The starting design is a 92-residue helical minibinder that has no reliably predicted position on its target, a muconolactone isomerase domain-containing protein from a Myxococcales bacterium. All structures here are predicted, and every verdict on binding comes from scoring their interfaces, not from measurement.

Target sequence: MRFLVISRQKPGLNDTQKQGLYQAVTAFHTNPGAVKVEADYALADRSGSYSVVDVPDRATLDAKMAAFAPFVTTEVLEVMPAAQG

Starting binder: SILSPEEEEELVERGAREVARELREKFAESGIDPKGNLSEEQRFNIFVAGVAMIAMFFERELGLPPFGFAQSKYLKKLAKRAFDRVIELLRA

Computed backbone of the complex, before any changes:
Amino acid sequence: MRFLVISRQKPGLNDTQKQGLYQAVTAFHTNPGAVKVEADYALADRSGSYSVVDVPDRATLDAKMAAFAPFVTTEVLEVMPAAQG
Amino acid sequence: SILSPEEEEELVERGAREVARELREKFAESGIDPKGNLSEEQRFNIFVAGVAMIAMFFERELGLPPFGFAQSKYLKKLAKRAFDRVIELLRA
């Protein structure tokens, strides 16, 4: 299943909270499990990201995203290729 | 790349020394010897904390933080170089 994941930093994160976010990012990239990141985009103003991920099911994605919940707000939209041959 | 090779090397060394100093202080507070035999969990926690500190240093210096699932190939390479240097400093 493919999802568009839209993430934005919560406002007012202090340095300790930012360090926690960067730890969560590092832990994810070290052990992404069954989550395959197919595309990544940081917003130009650095307030967030848009990512396309391929995962077995929504529950797998939710489990991996739980570590980010203290630091980001997230929208998850199921997506598919616009052109299928 | 955003920086010249010389600028990258200077940034990596400066960031690594700052992060190594902070990690050494935390080890002293916790009674952990960074030159000793560390468990897999300890090594993972040191790696995660160290790379996060490096990322914050790069955010301050370059304005290009890793964020969410997004991570630039350039910053990933630079962060790995910096972390390898942190480990050298901790074990020296």
């Amino acid at each position: 299943m493919r999802f568009l994941v839209i993430s934005r930093q919560k406002p007012g994160l202090n340095d300790t909270q930012k360090q926690g976010l960067y730890q969560a990012v590092t832990a994810f990239h070290t052990n992404p499990g069954a989550v395959k990141v197919e595309a990544d985009y940081a917003l130009a103003d650095r307030s967030g990201s848009y990512s396309v991920v391929d995962v077995p099911d929504r529950a797998t994605l939710d489990a991996k995203m739980a570590a980010f919940a203290p630091f980001v707000t997230t929208e998850v939209l199921e997506v598919m290729p616009a052109a299928q041959g | 790349s955003i920086l010249s090779p010389e600028e990258e090397e200077e940034l990596v060394e400066r960031g690594a020394r700052e992060v190594a100093r902070e990690l050494r202080e935390k080890f002293a507070e916790s009674g952990i010897d960074p030159k000793g035999n560390l468990s897999e969990e300890q090594r993972f926690n040191i790696f995660v904390a160290g790379v996060a500190m490096i990322a914050m240093f790069f955010e301050r210096e370059l304005g290009l933080p890793p964020f969410g699932f997004a991570q630039s190939k350039y910053l990933k390479k630079l962060a790995k170089r910096a972390f390898d240097r942190v480990i050298e400093l901790l074990r020296a």

Each variant makes substitutions in the binder and is compared with the parent, the best design so far.

The first variant pairs F47W, in the binder's second helix, with F69T, in the loop that follows, and it ranks about level with the parent. One aromatic ring grows and another gives way to a small polar group, but the binder's placement stays uncertain.

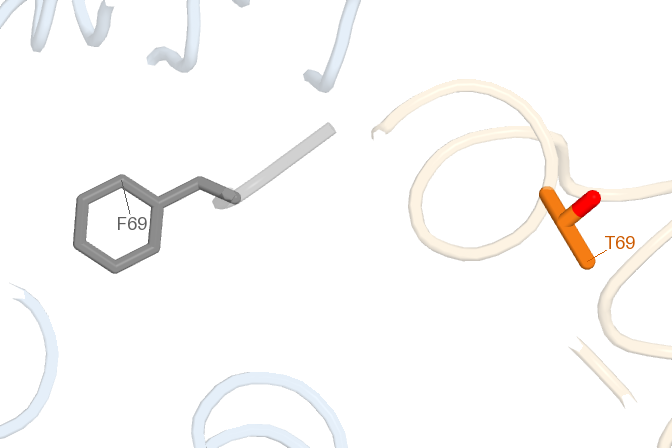
F69T, with the old binder laid onto the new pose, the old side chain gray and the new one orange; target residues, blue in close-ups, are too distant to appear. Only one of the repeated predictions is pictured each time, with dashes for its possible hydrogen bonds; the text follows the consensus of the predictions, so the two can differ.

V48L and A52N together weaken predicted binding. Both enlarge side chains a turn apart on the second helix, but without a dependable pose no particular contact can be blamed.

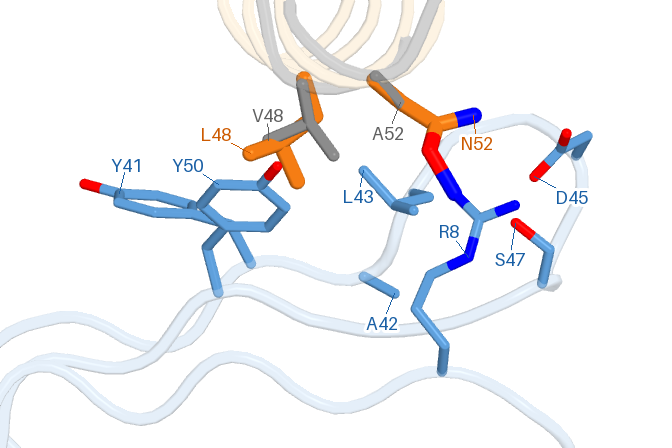
V48L and A52N, with the old binder overlaid on the new pose, near target residues including Y41, L43 and Y50.

V48A alone is also inferior by the score. Alanine favors a helix but offers less hydrophobic surface than valine. Whether that matters here is unclear, since the pose remains unsettled.

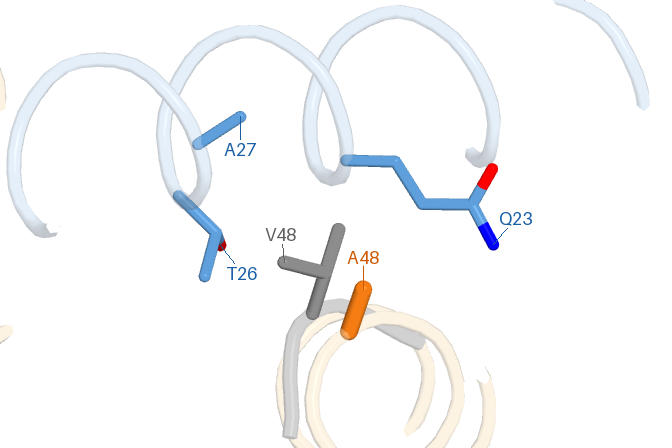
V48A beside target Q23, T26 and A27.

Combining V51F in the second helix with Q71F in the loop leaves predicted binding about the same. Contacts can now be read, however: F51 rests on target T26 and F71 on target V25. The rings find a target helix to lean on without improving the ranking, so the starting design remains the parent.

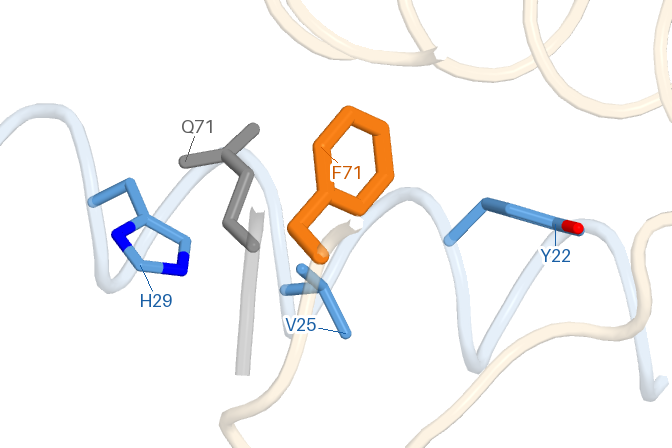
Q71F with target Y22, V25 and H29.

V51Y on its own ranks worse. Tyrosine adds a large ring and a hydroxyl to the helix, but no trustworthy pose emerges to explain the loss.

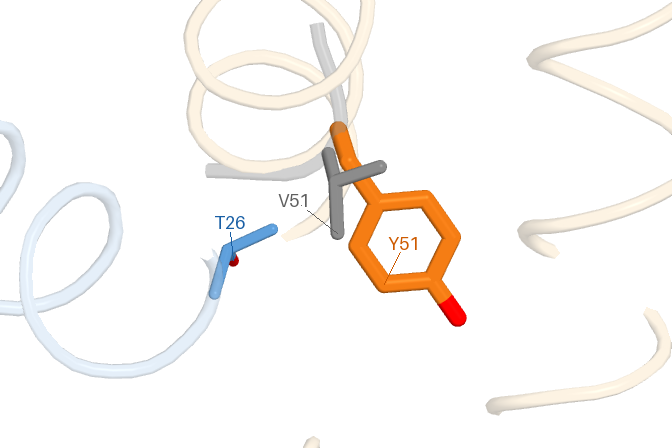
V51Y next to target T26.

The loop substitutions P65Y and F67L make no real difference to the score. They remove a proline's backbone constraint and shift the aromatic ring along the loop, yet the binder still lacks a definite position.

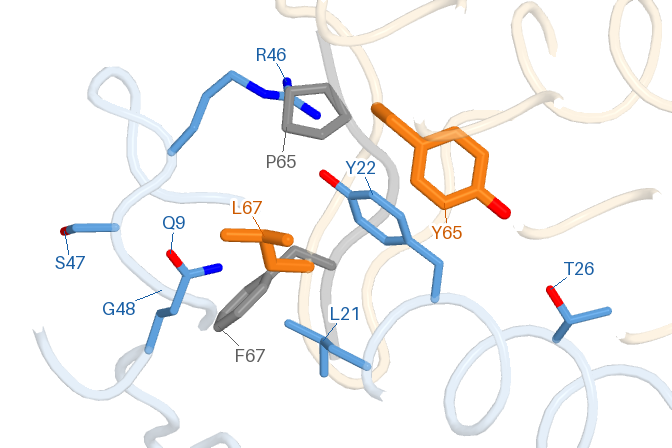
P65Y and F67L among target residues including L21, Y22 and R46.

With F67A, predicted binding is weaker. Cutting this loop ring down to a methyl group may remove useful hydrophobic surface, though there are no reliable contacts to confirm it.

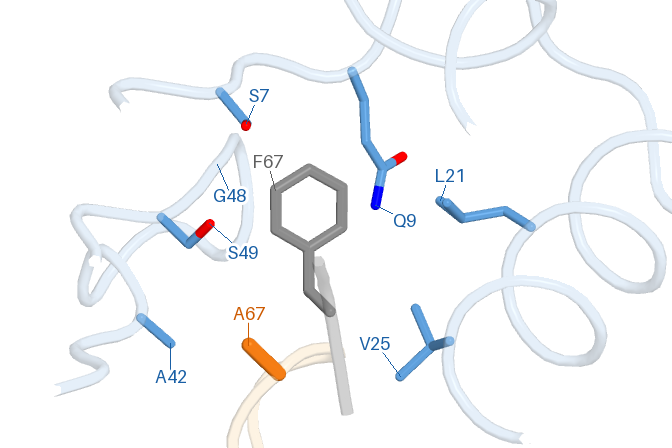
F67A near target residues including Q9, L21, V25 and A42.

F67Y likewise ranks worse, again with an uncertain pose. The ring survives here, so lost bulk cannot explain both results. Position 67 may prefer a sizeable, wholly nonpolar side chain, which would also fit the neutral result of the pair containing leucine.

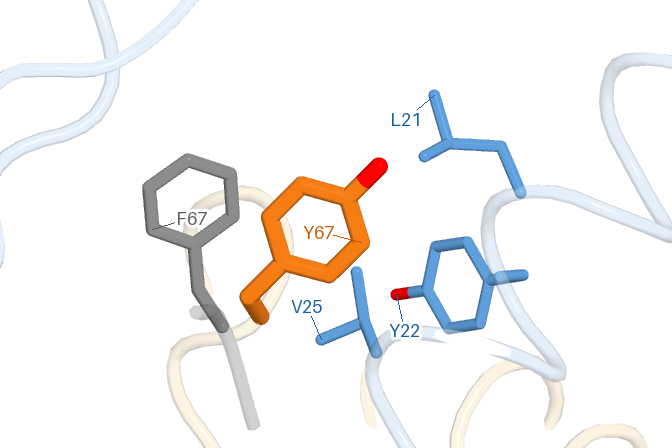
F67Y, with the old binder superposed on the new pose, beside target L21, Y22 and V25.

A49E in the second helix and F69E in the loop give a variant on a par with the parent. E49 only grazes target Q19 and Q23, while E69 lies against target D40. Glancing contacts and a meeting of two acids would be expected to offer little, and neither substitution is kept.

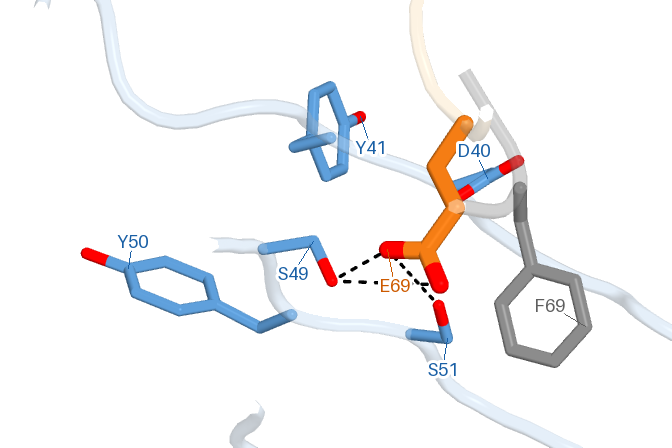
F69E, with the old binder overlaid on the new pose, near target residues including D40, Y41 and S51.

The variant carrying F47N and A52F is inferior by the score. It takes a ring from one part of the second helix and adds one at another. Its placement is too uncertain to explain the result, and either substitution could be responsible.

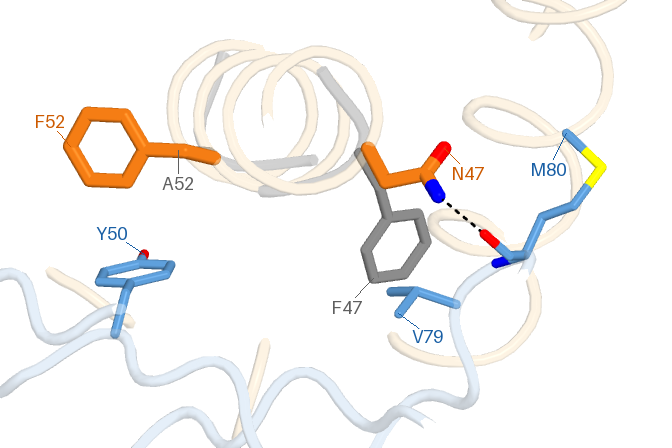
F47N and A52F, with the old binder laid onto the new pose, alongside target Y50, V79 and M80.

K76F, in the third helix, strengthens predicted binding. The binder now takes a defined pose, with F76 against target T26 and H29. Unlike a flexible, charged lysine, phenylalanine offers a flat nonpolar face that can cover a threonine methyl group and meet a histidine ring, which may help the binder settle. This variant becomes the parent.

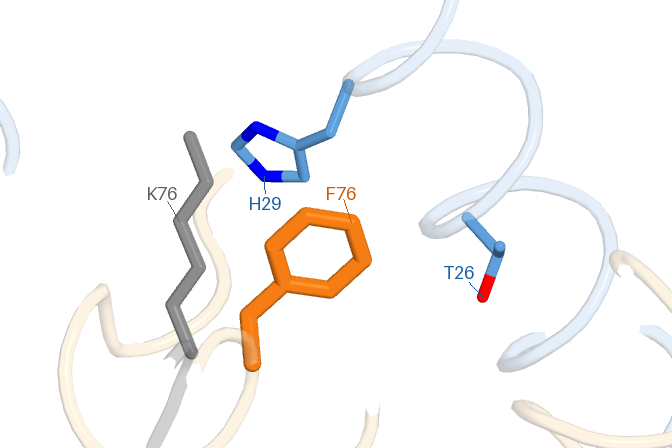
K76F with target T26 and H29.

Adding L64E and Q71W in the loop gives a variant that ranks better still. Where L64 only brushed target R46, E64 forms a backbone hydrogen bond with it and a salt bridge with target K18. W71 gives up the glutamine's packing on target V25 and H29 for a faint touch on D40, and binder P66 leaves target Y22. Placing an acid near two basic residues is a plausible source of the gain, but the pair does not isolate it. Both substitutions are carried forward.

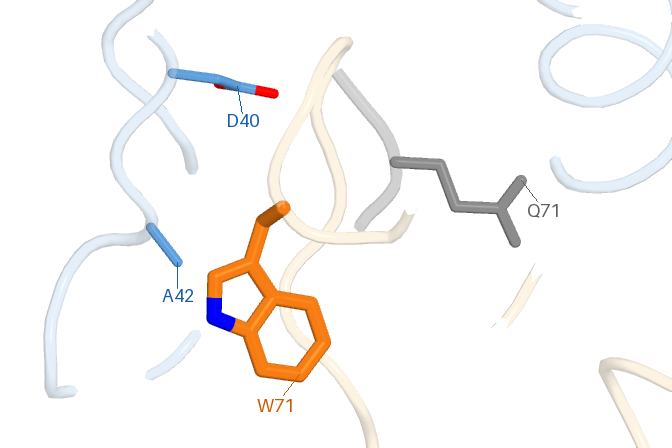
Q71W, with the old binder superposed on the new pose, near target D40 and A42.

E64M leaves predicted binding essentially unchanged. Methionine loses the salt bridge and hydrogen bond and only skims target R46, while binder A49 gains a backbone hydrogen bond to target Q19. That new bond may compensate, or the salt bridge may be worth less than it appears. The parent keeps E64.

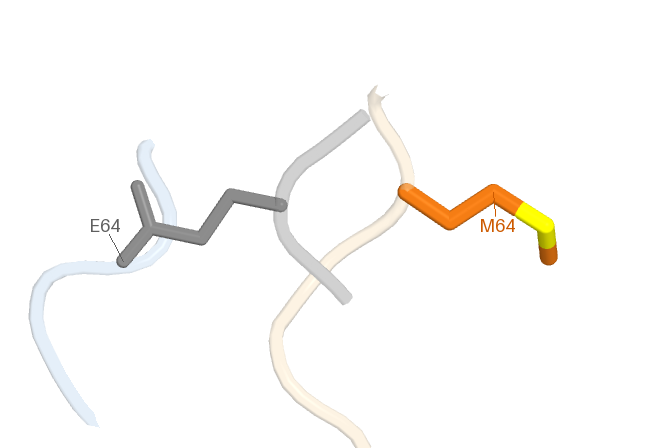
E64M, with the old binder overlaid on the new pose and no target residue near enough to draw.

F47Y together with F69L is superior by the score. Y47 lies on target T26 and T30 just as the phenylalanine did. In the loop, F69 lay among target F28, V37, S51, V53 and M65, whereas the smaller L69 meets target F28 and F68. Tyrosine may suit the partly polar threonines, or leucine may fit more easily, but the contacts do not clearly explain the gain. Both enter the parent.

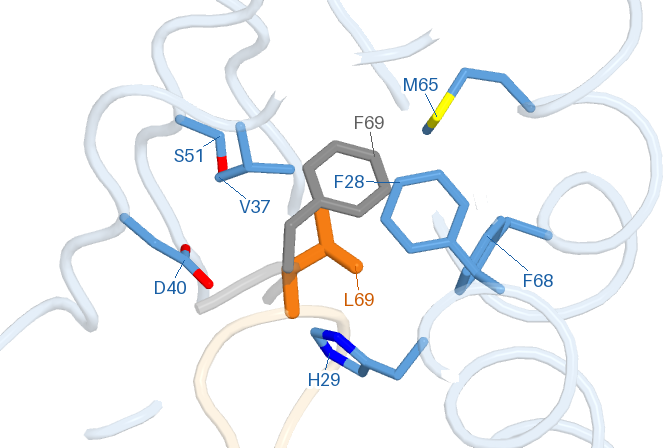
F69L among target residues including F28, V37, M65 and F68.

V51Y, tried again on this parent, now ranks better and is retained. Like valine, the tyrosine rests on target T26, but the pose shifts. Binder F67 gains target V25, and L69 reaches target R8 and Q9. Meanwhile, binder Y47, A70 and F76 lose their packing on target T30, A42 and H29, respectively. The larger ring seems to help by reseating the binder. Since the same substitution hurt the starting design, its benefit probably depends on those acquired in between.

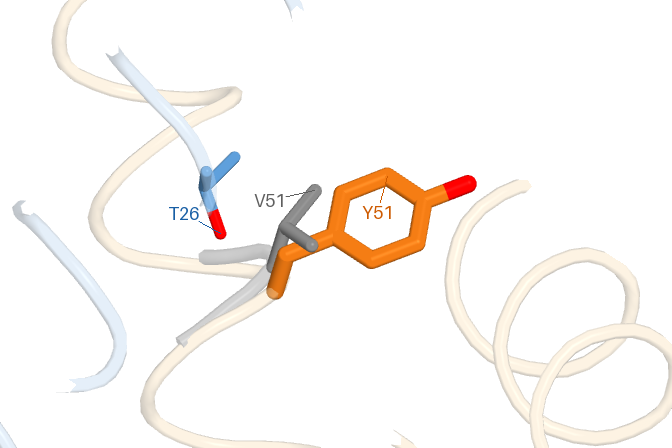
V51Y beside target T26.

With E64R, predicted binding is far weaker. In the current parent, E64 packs against target R46 and forms a salt bridge with it, whereas R64 hardly reaches that residue. The pose moves, separating binder F44 from target T30, M56 from target K18, and P65 from target Y22. New packing of binder E59 and P65 on target R46, and of L69 on target F28, does not make up the loss. Neutral methionine was tolerated here in an earlier parent, so repulsion between positive charges may matter more than the missing salt bridge alone.

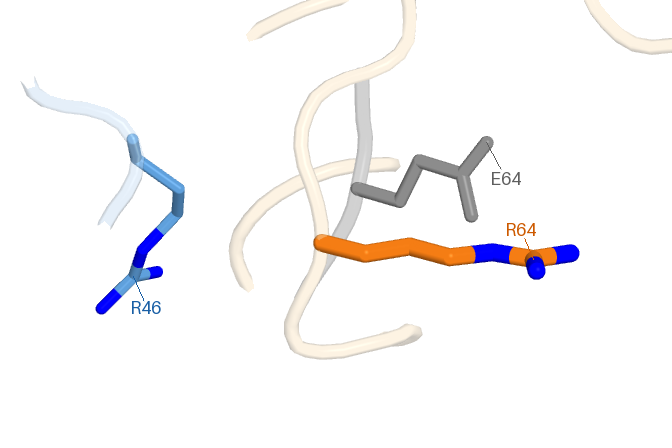
E64R, with the old binder laid onto the new pose, next to target R46.

The best design overall carries F47Y, V51Y, L64E, F69L, Q71W and K76F. It ranks far better than the start, and its interface is predicted with confidence.

Final binder: SILSPEEEEELVERGAREVARELREKFAESGIDPKGNLSEEQRFNIYVAGYAMIAMFFERELGEPPFGLAWSKYLFKLAKRAFDRVIELLRA

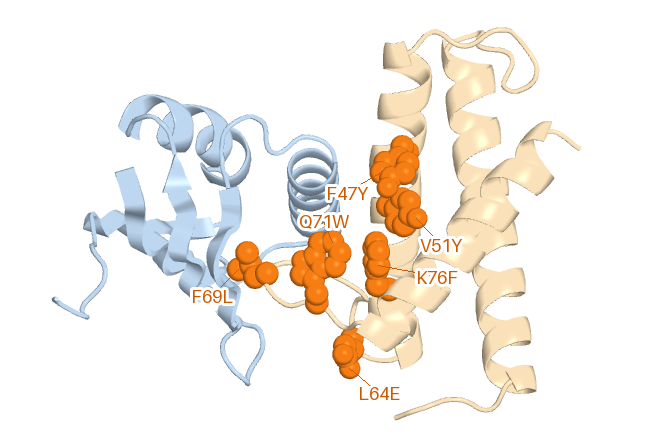
The whole final complex, with the target pale blue, the binder pale orange and the side chains that differ from the start as orange spheres.

The predictions favor a binder that covers the target helix running through Y22, T26 and T30 with nonpolar and aromatic side chains. On the binder's second helix, F44 meets target A27 and T30, and Y47 and Y51 share target T26. Smaller residues fill in beside them: V48 against target Q23 and A27, and A52 and A55 against target Y22. Binder M56 stretches across target D15, K18, Q19 and Y22. Variants that replaced V48 or A52 ranked worse, although they were tried only on the start and mostly in pairs.

In the loop, the predictions favor hydrophobic bulk: P65 and F67 on target Y22, F67 and W71 on target V25, W71 also on target H29, and L69 among target R8, Q9, G48 and V72. Alanine and tyrosine at binder position 67 were both unfavorable in the starting design. Other preferences depend on context. Phenylalanine at 76 improved the start but is not among the final interface contacts, and tyrosine at 51 helped only after other substitutions.

Near the target's basic residues, the predictions favor acids. Binder E59 forms a salt bridge with target K18 and a hydrogen bond with target Y22, while E64 pairs with target R46. A neutral side chain at binder position 64 may be tolerated, but a positively charged arginine there is the clearest thing to avoid.